User: The target is a cysteine dioxygenase family protein from Kordiimonadales: MPRDTIFLQTSLSDFIVRLTAALDADGSTPKDTVAALMRDMIDEIDLAPHLTSPANDCGYSRNIVHTDPKGRFSVLAIEWLPGAMTAIHGHRAWGCVGVAEGTIGCDMFELVNEETHQVRLSDFIEAGKGAIAAVDPKPCGIHRLYNRGTSRAVTLHVYGIDLSTDPCCINVPYHF

The starting minibinder is: MSFQIIGPLARAYVEPDDRRPDGPWYRITFEYADGRTLAVYTPSAERLDEILARFRRERARAERRARRR

The two are predicted to dock like this:
């Protein structure tokens, strides 16, 4: 490593430090604390260096940026190619999403039958750069994210779990 | 789950949207002073009123936070 290069603290590393400190101190509502911090910093965070994984067959890539050593949360960057779309899904842990680049569509669903995981479309959103959402665990927060634009989109995610131990936590399936 | 943008709002307006075959939808567009946008699509006037009321509350909260800084 060249010693004549000054390593600047990145806004992303600062976000992770502040996130960790806030969660060390917060005993009540981690999701809302995270969403507030994300709202404050989303404009200055640069995710481009972390977009290293190839897109999957659905047109998006999940890039793990940081895993909390205490297992409380995971930080991810997702790159969405034009046409990318997730399945309809819920989470078993809380989540926060911030739009760093482009526009993300989000279909939101109401539960029709909890036992069969049947849902119906309620509303949908086109969320531009700087938009922040917090997601509650199932049976709330059932959604589908997508990029219907002509350029890529990039999102920052924080999930209240160590995804290496439960990668399906954020992909609980639902259907029409 | 809802997306929010915090900042000065330039305009908000409602219009019909029929681009999807499962419509019709009401489209609420929020345009922010720095050019950012958020659009919410809902099938009913009741939901429209709920969405607008939530937006007003979040804007008021953001304005109070900005004045304290």
């Amino acid at each position: 490593m060249p010693r004549d290069t000054i390593f600047l603290q990145t806004s992303l590393s600062d976000f992770i430090v502040r996130l960790t400190a806030a969660l060390d101190a917060d005993g009540s509502t981690p999701k809302d604390t995270v969403a507030a911090l994300m709202r404050d910093m989303i404009d200055e965070i640069d995710l481009a260096p972390h977009l290293t994984s190839p897109a999957n067959d659905c047109g998006y890539s999940r890039n793990i940026v940081h895993t909390d050593p205490k297992g409380r949360f995971s930080v991810l960057a997702i790159e969405w190619l034009p046409g990318a779309m997730t399945a309809i899904h819920g989470h078993r842990a809380w989540g926060c999403v911030g739009v760093a680049e482009g526009t993300i569509g989000c279909d939101m669903f109401e539960l029709v039958n909890e036992e069969t995981h049947q849902v119906r479309l309620s509303d949908f959103i086109e969320a531009g750069k700087g938009a922040i959402a917090a997601v509650d665990p199932k049976p709330c927060g059932i959604h589908r994210l997508y990029n219907r634009g002509t350029s890529r989109a990039v999102t920052l995610h924080v999930y209240g779990i160590d995804l290496s131990t439960d990668p399906c936590c954020i992909n609980v399936p639902y259907h029409f | 789950m809802s997306f929010q943008i915090i900042g000065p709002l330039a305009r908000a307006y409602v219009e019909p949207d029929d681009r999807r075959p499962d419509g019709p939808w009401y489209r609420i567009t929020f345009e922010y002073a720095d050019g950012r946008t958020l659009a919410v699509y809902t099938p009913s006037a009741e939901r429209l009123d709920e969405i607008l009321a939530r937006f007003r509350r979040e804007r008021a909260r953001a304005e109070r936070r900005a004045r304290r800084r």

Where do they meet?

Model: A binder strand pairs with target residues Phe124 to Gly128, while the binder's N-terminus covers a hydrophobic patch around target Cys106, Ile125 and Ala133. Charged target residues, including Asp40 and Asp123, flank the site. All structures and binding outcomes here are computed, not measured. Mutated residues are the binder's, and the partners they touch are the target's.

User: What happens with Phe3 to Tyr and Pro43 to Ala?

Model: Phe3 nestles among Val97, Cys106, Ile125, Ala127 and Ala131 to Ala133; Pro43 grazes Ser122 and Asp123. Predicted affinity is lower, so the start remains the incumbent, the best design so far. Tyr3 keeps Ile125 and Ala133 and gains Met108, but leaves the rest. Its hydroxyl may suit this greasy patch poorly, though Ala43 could contribute.

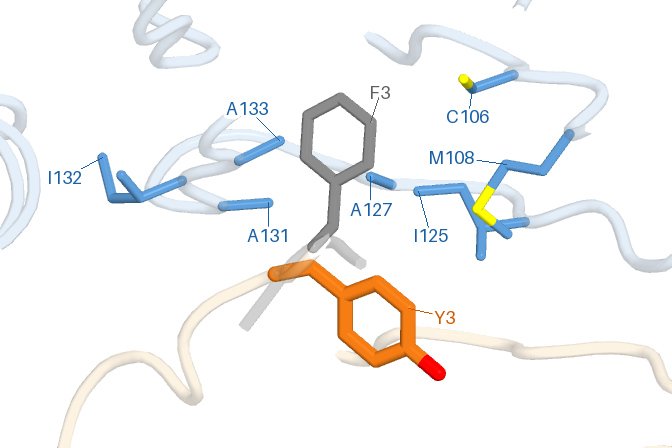
Phe3 to Tyr near target Cys106, Ile125 and Ala133, with the old side chain gray, the new orange and target residues blue. Dashes in these pictures mark polar contacts in a single prediction; the description keeps to bonds found in a majority of the models.

User: And Asp22 to Glu?

Model: Asp22 only brushes Leu121. The mutation is expected to enhance affinity and joins the incumbent. Glu22 rests against Leu121, probably thanks to its extra methylene.

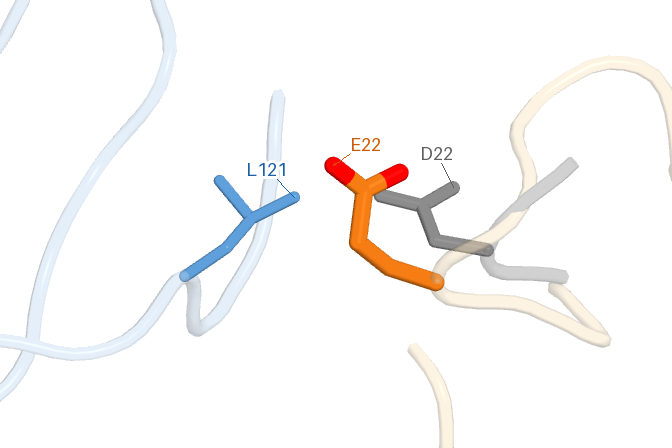
Asp22 to Glu beside target Leu121.

User: How about Met1 to Pro, Ile5 to Met and Glu22 to Gln?

Model: Met1 contacts Cys106, Ala133, Val135 and His143; Ile5 contacts Ala131, and Glu22 Leu121. The mutant comes out behind in the prediction. Pro1 trades Ala133 for Met108, Met5 adds Gly128 and Gly130, and Gln22 leaves Leu121. No single culprit is identifiable.

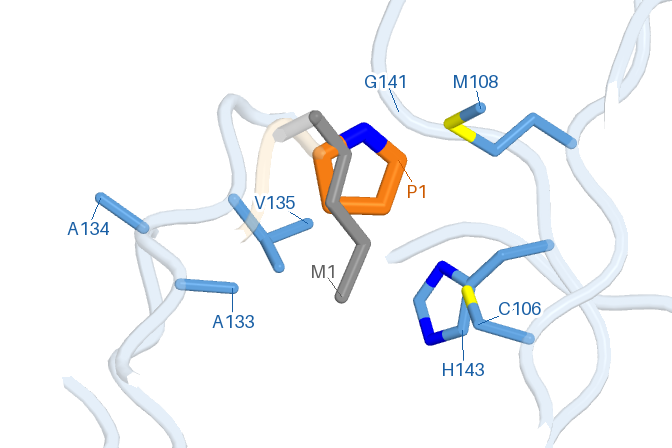
Met1 to Pro near target Cys106, Met108, Val135 and His143.

User: Trp25 to His?

Model: Trp25 lies against Leu121, Ser122 and Phe124. Predicted affinity barely moves, and Trp stays. His25 keeps Phe124 and hydrogen-bonds to Ser122's backbone, perhaps offsetting the lost packing.

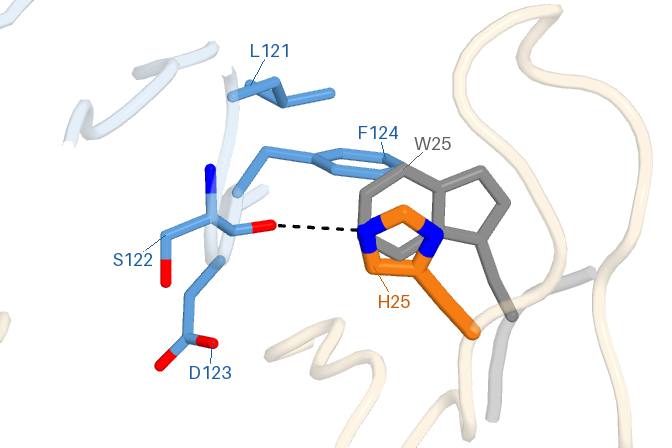
Trp25 to His beside target Leu121 to Phe124.

User: What of Tyr41 to Phe with Arg47 to Gln?

Model: Tyr41 pairs backbones with Phe124, packs against it and Glu126, and hydrogen-bonds to Glu126. Arg47 forms a salt bridge with Asp123. The calculation is indifferent, so the incumbent stands. The Glu126 hydrogen bond and the bridge both vanish, suggesting neither is essential here.

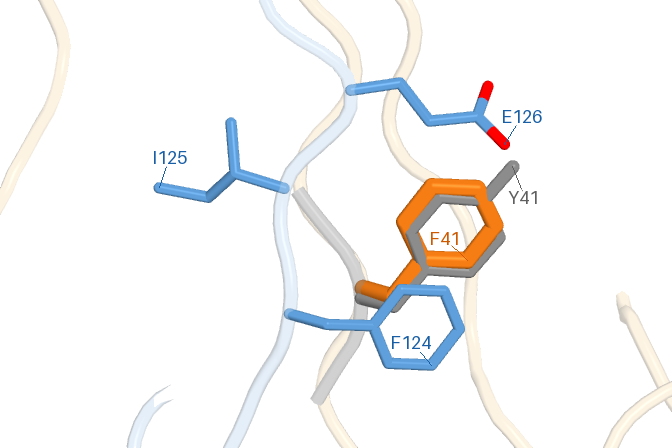
Tyr41 to Phe beside target Phe124 to Glu126.

User: Ser2 to Ala, Glu22 to Asp and Ile51 to Val?

Model: Ser2 skims Ile132 to Ala134, Glu22 leans on Leu121, and Ile51 has no lasting partner. This mutant is disfavored by the calculation. Only position 22 changes its contacts, pulling back from Leu121, so undoing the earlier gain is the likeliest cause.

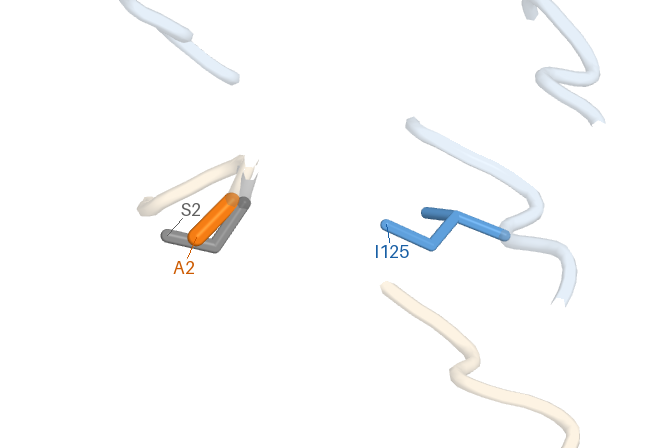
Ser2 to Ala, shown with target Ile125.

User: Ile5 to Thr and Arg65 to Thr?

Model: Ile5 covers Ala131, while Arg65 bridges to Asp40 near the like-charged Arg39. Together the mutations are predicted to diminish binding. The smaller, polar Thr5 hardly reaches Gly130 and Ala131, and Thr65 loses the bridge; either could matter.

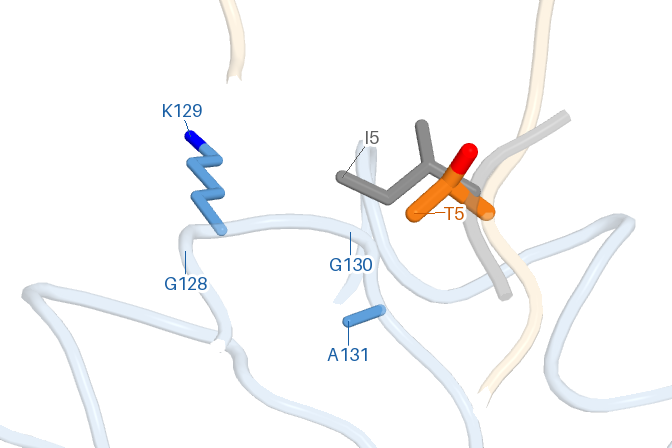
Ile5 to Thr near target Gly128 to Ala131.

User: And Arg65 to Leu alone?

Model: Starting from those same Asp40 and Arg39 neighbors, predicted affinity is essentially unchanged, and Arg stays. Leu65 has no steady partner, so lost attraction and relieved repulsion may cancel. This points toward Thr5 as the previous mutant's problem.

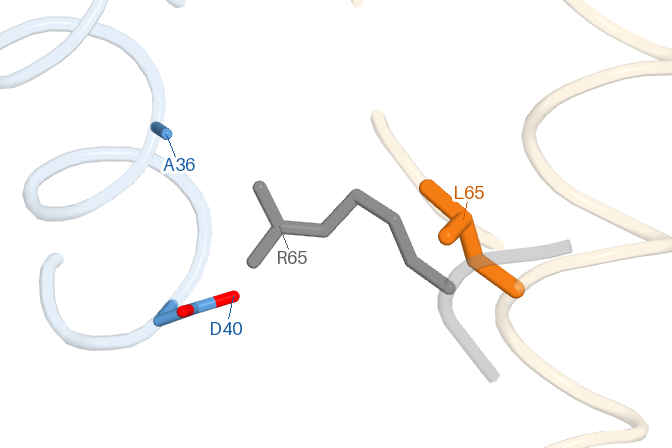
Arg65 to Leu near target Ala36 and Asp40.

User: Leu38 to Gln, Arg47 to His and Arg65 to Lys?

Model: Leu38 sits on Ala127, and the arginines bridge to Asp123 and Asp40. Predicted affinity is far lower. Gln38 shifts to Ala131, both bridges go, and binder Phe3 and Ile5 lose some packing. Since each bridge was dispensable earlier, a polar amide in the hydrophobic patch is the main suspect.

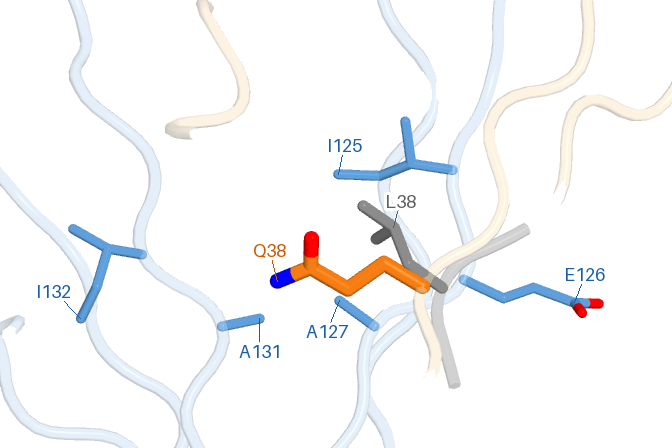
Leu38 to Gln near target Ala127 and Ala131.

User: Ser2 to Tyr, Leu38 to Phe and Arg69 to His?

Model: Ser2 lightly touches Ile132 to Ala134, Leu38 meets Ala127, and Arg69 bridges to Asp40. The combination is expected to reduce affinity. Tyr2 reaches Met108, Ile125 and Asp123, and Phe38 adds Ile125, but His69 loses the bridge and binder Arg36 leaves target Lys129. The added bulk may unsettle the fit.

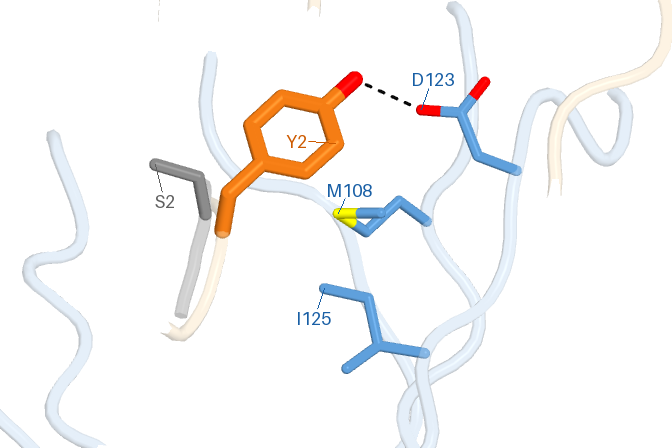
Ser2 to Tyr near target Met108, Asp123 and Ile125.

User: Ala12 to Ile with Tyr41 to Met?

Model: Ala12 has no stable target contact; Tyr41 engages Phe124 and Glu126. The pair is predicted to boost binding, and both enter the incumbent. Met41 gives up the Glu126 hydrogen bond but keeps the backbone pairing and spans Phe124, Ile125 and Glu126. Its flexible, nonpolar chain may fit better, although Ile12, still without target contacts, could help the fold.

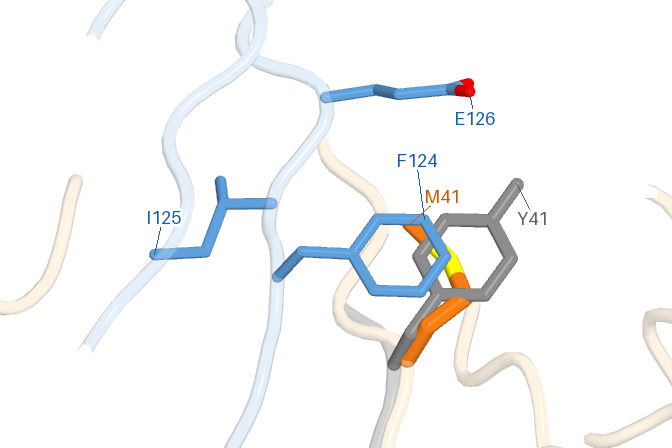
Tyr41 to Met beside target Phe124 to Glu126.

User: Ser2 to Thr and Ala39 to Ser?

Model: Ser2 again skims Ile132 to Ala134, and Ala39 pairs with Glu126's backbone. The prediction is a tie, and neither is adopted. Contacts are unchanged, plausibly because strand pairing relies on the main chain.

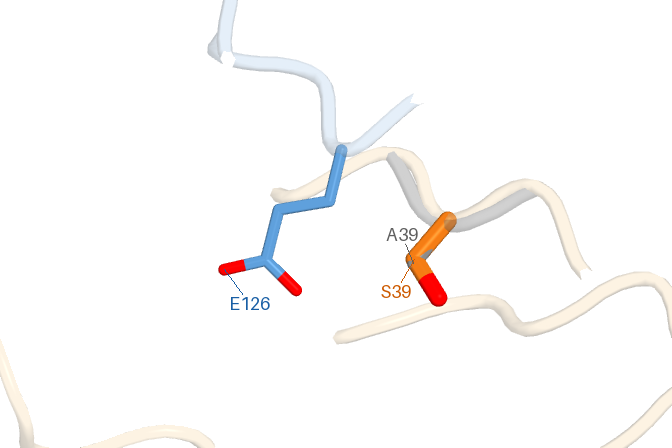
Ala39 to Ser beside target Glu126.

User: Arg27 to Ile?

Model: Arg27 forms a salt bridge with Glu126. This mutant falls far behind in the prediction. Ile27 finds no partner, while binder Phe3 loses Val97 and Glu22 loses Leu121. The bridge probably helps position the whole binder.

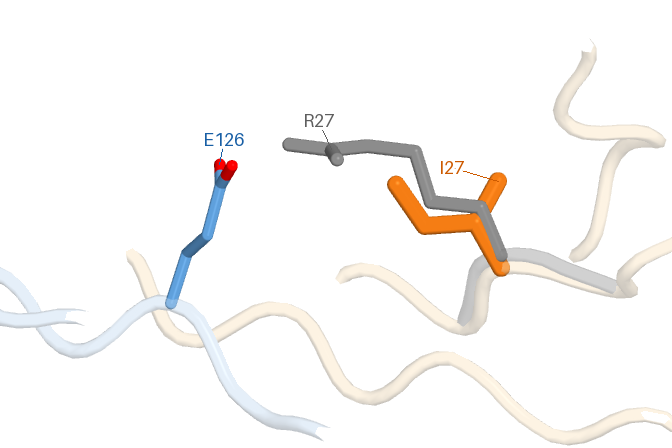
Arg27 to Ile near target Glu126.

User: Gln4 to Tyr, Arg19 to Ser and Ile51 to Val?

Model: Gln4 pairs with Ile132's backbone, Arg19 bridges to Glu126, and Ile51 grazes Asp123. The calculation favors this mutant, which becomes the incumbent. Tyr4 keeps the pairing, Ser19 merely brushes Phe124, and Val51 loses contact. Elsewhere, binder Glu58 bridges to target Arg39, Ile5 gains Gly130 and Trp25 regains Ser122, though Glu22 leaves Leu121. A subtle repositioning may explain the gain, which no mutation can claim alone.

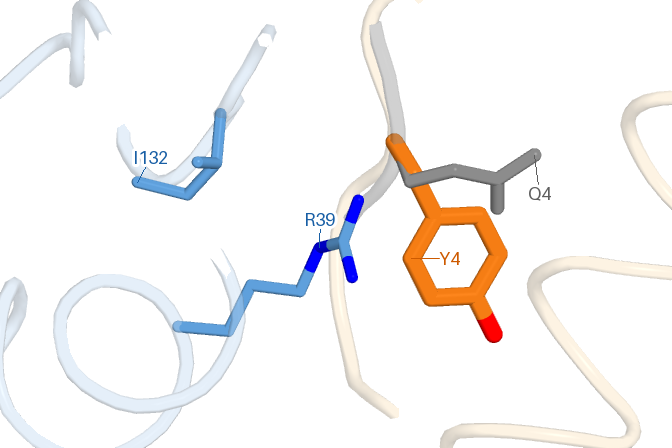
Gln4 to Tyr near target Arg39 and Ile132.

User: Met41 to Gln?

Model: Met41 lies along Phe124, Ile125 and Glu126. Predicted affinity drops. Gln41 retains only Phe124, suggesting that this spot prefers a nonpolar side chain to an amide of similar length.

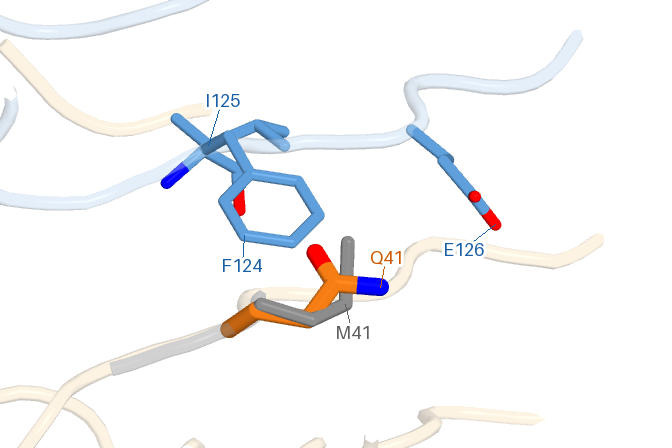
Met41 to Gln beside target Phe124 to Glu126.

User: Arg47 to Lys and Arg65 to Lys?

Model: Arg47 bridges to Asp123; Arg65 now rests on Ala36 and Asp40, bridging to the latter. The swaps are disfavored by the calculation. Lys47 hydrogen-bonds to Ser122, Lys65 skims Asp32 and Ala36, and both bridges disappear, as does binder Glu58's with Arg39. Earlier losses were tolerated singly, so the cost may be cumulative.

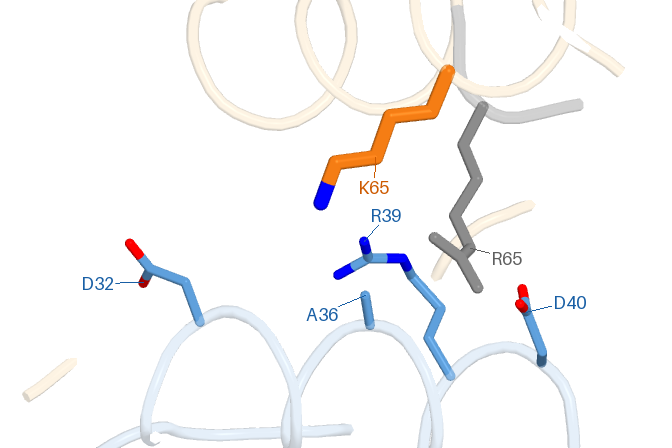
Arg65 to Lys near target Asp32, Ala36, Arg39 and Asp40.

User: Which design is best overall?

Model: The incumbent carrying Tyr4, Ile12, Ser19, Glu22, Met41 and Val51, with a confidently modelled interface and much higher predicted affinity than the start: MSFYIIGPLARIYVEPDDSRPEGPWYRITFEYADGRTLAVMTPSAERLDEVLARFRRERARAERRARRR

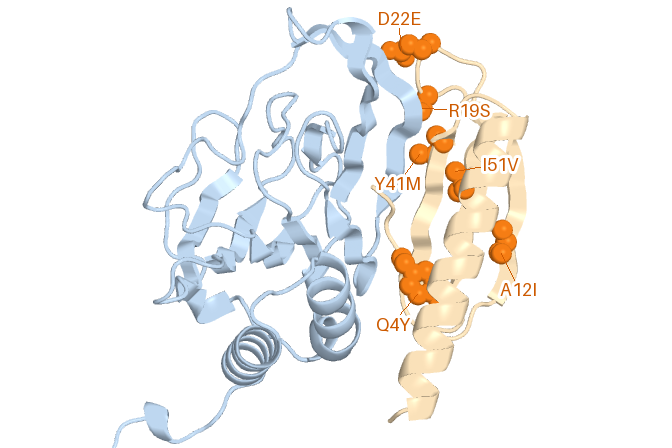
The final complex, with the target pale blue, the binder pale orange and side chains that differ from the start as orange spheres.

User: So what does this target want?

Model: The predictions favor backbone pairing with target Phe124, Glu126, Gly128 and Ile132, supported by nonpolar binder side chains: Phe3, Ile5 and Leu38 on the patch around target Ile125, Ala127 and Ala131, and Met41 along the strand. They favor binder Arg27 opposite target Glu126, and Glu over Asp at position 22. Binder position 25 accepts Trp or His, and position 39 Ala or Ser. They disfavor removing Arg27, placing Gln at 41, or swapping both Arg47 and Arg65 for Lys. Judging from combined mutants, polar groups at 3, 5 and 38 are also best avoided.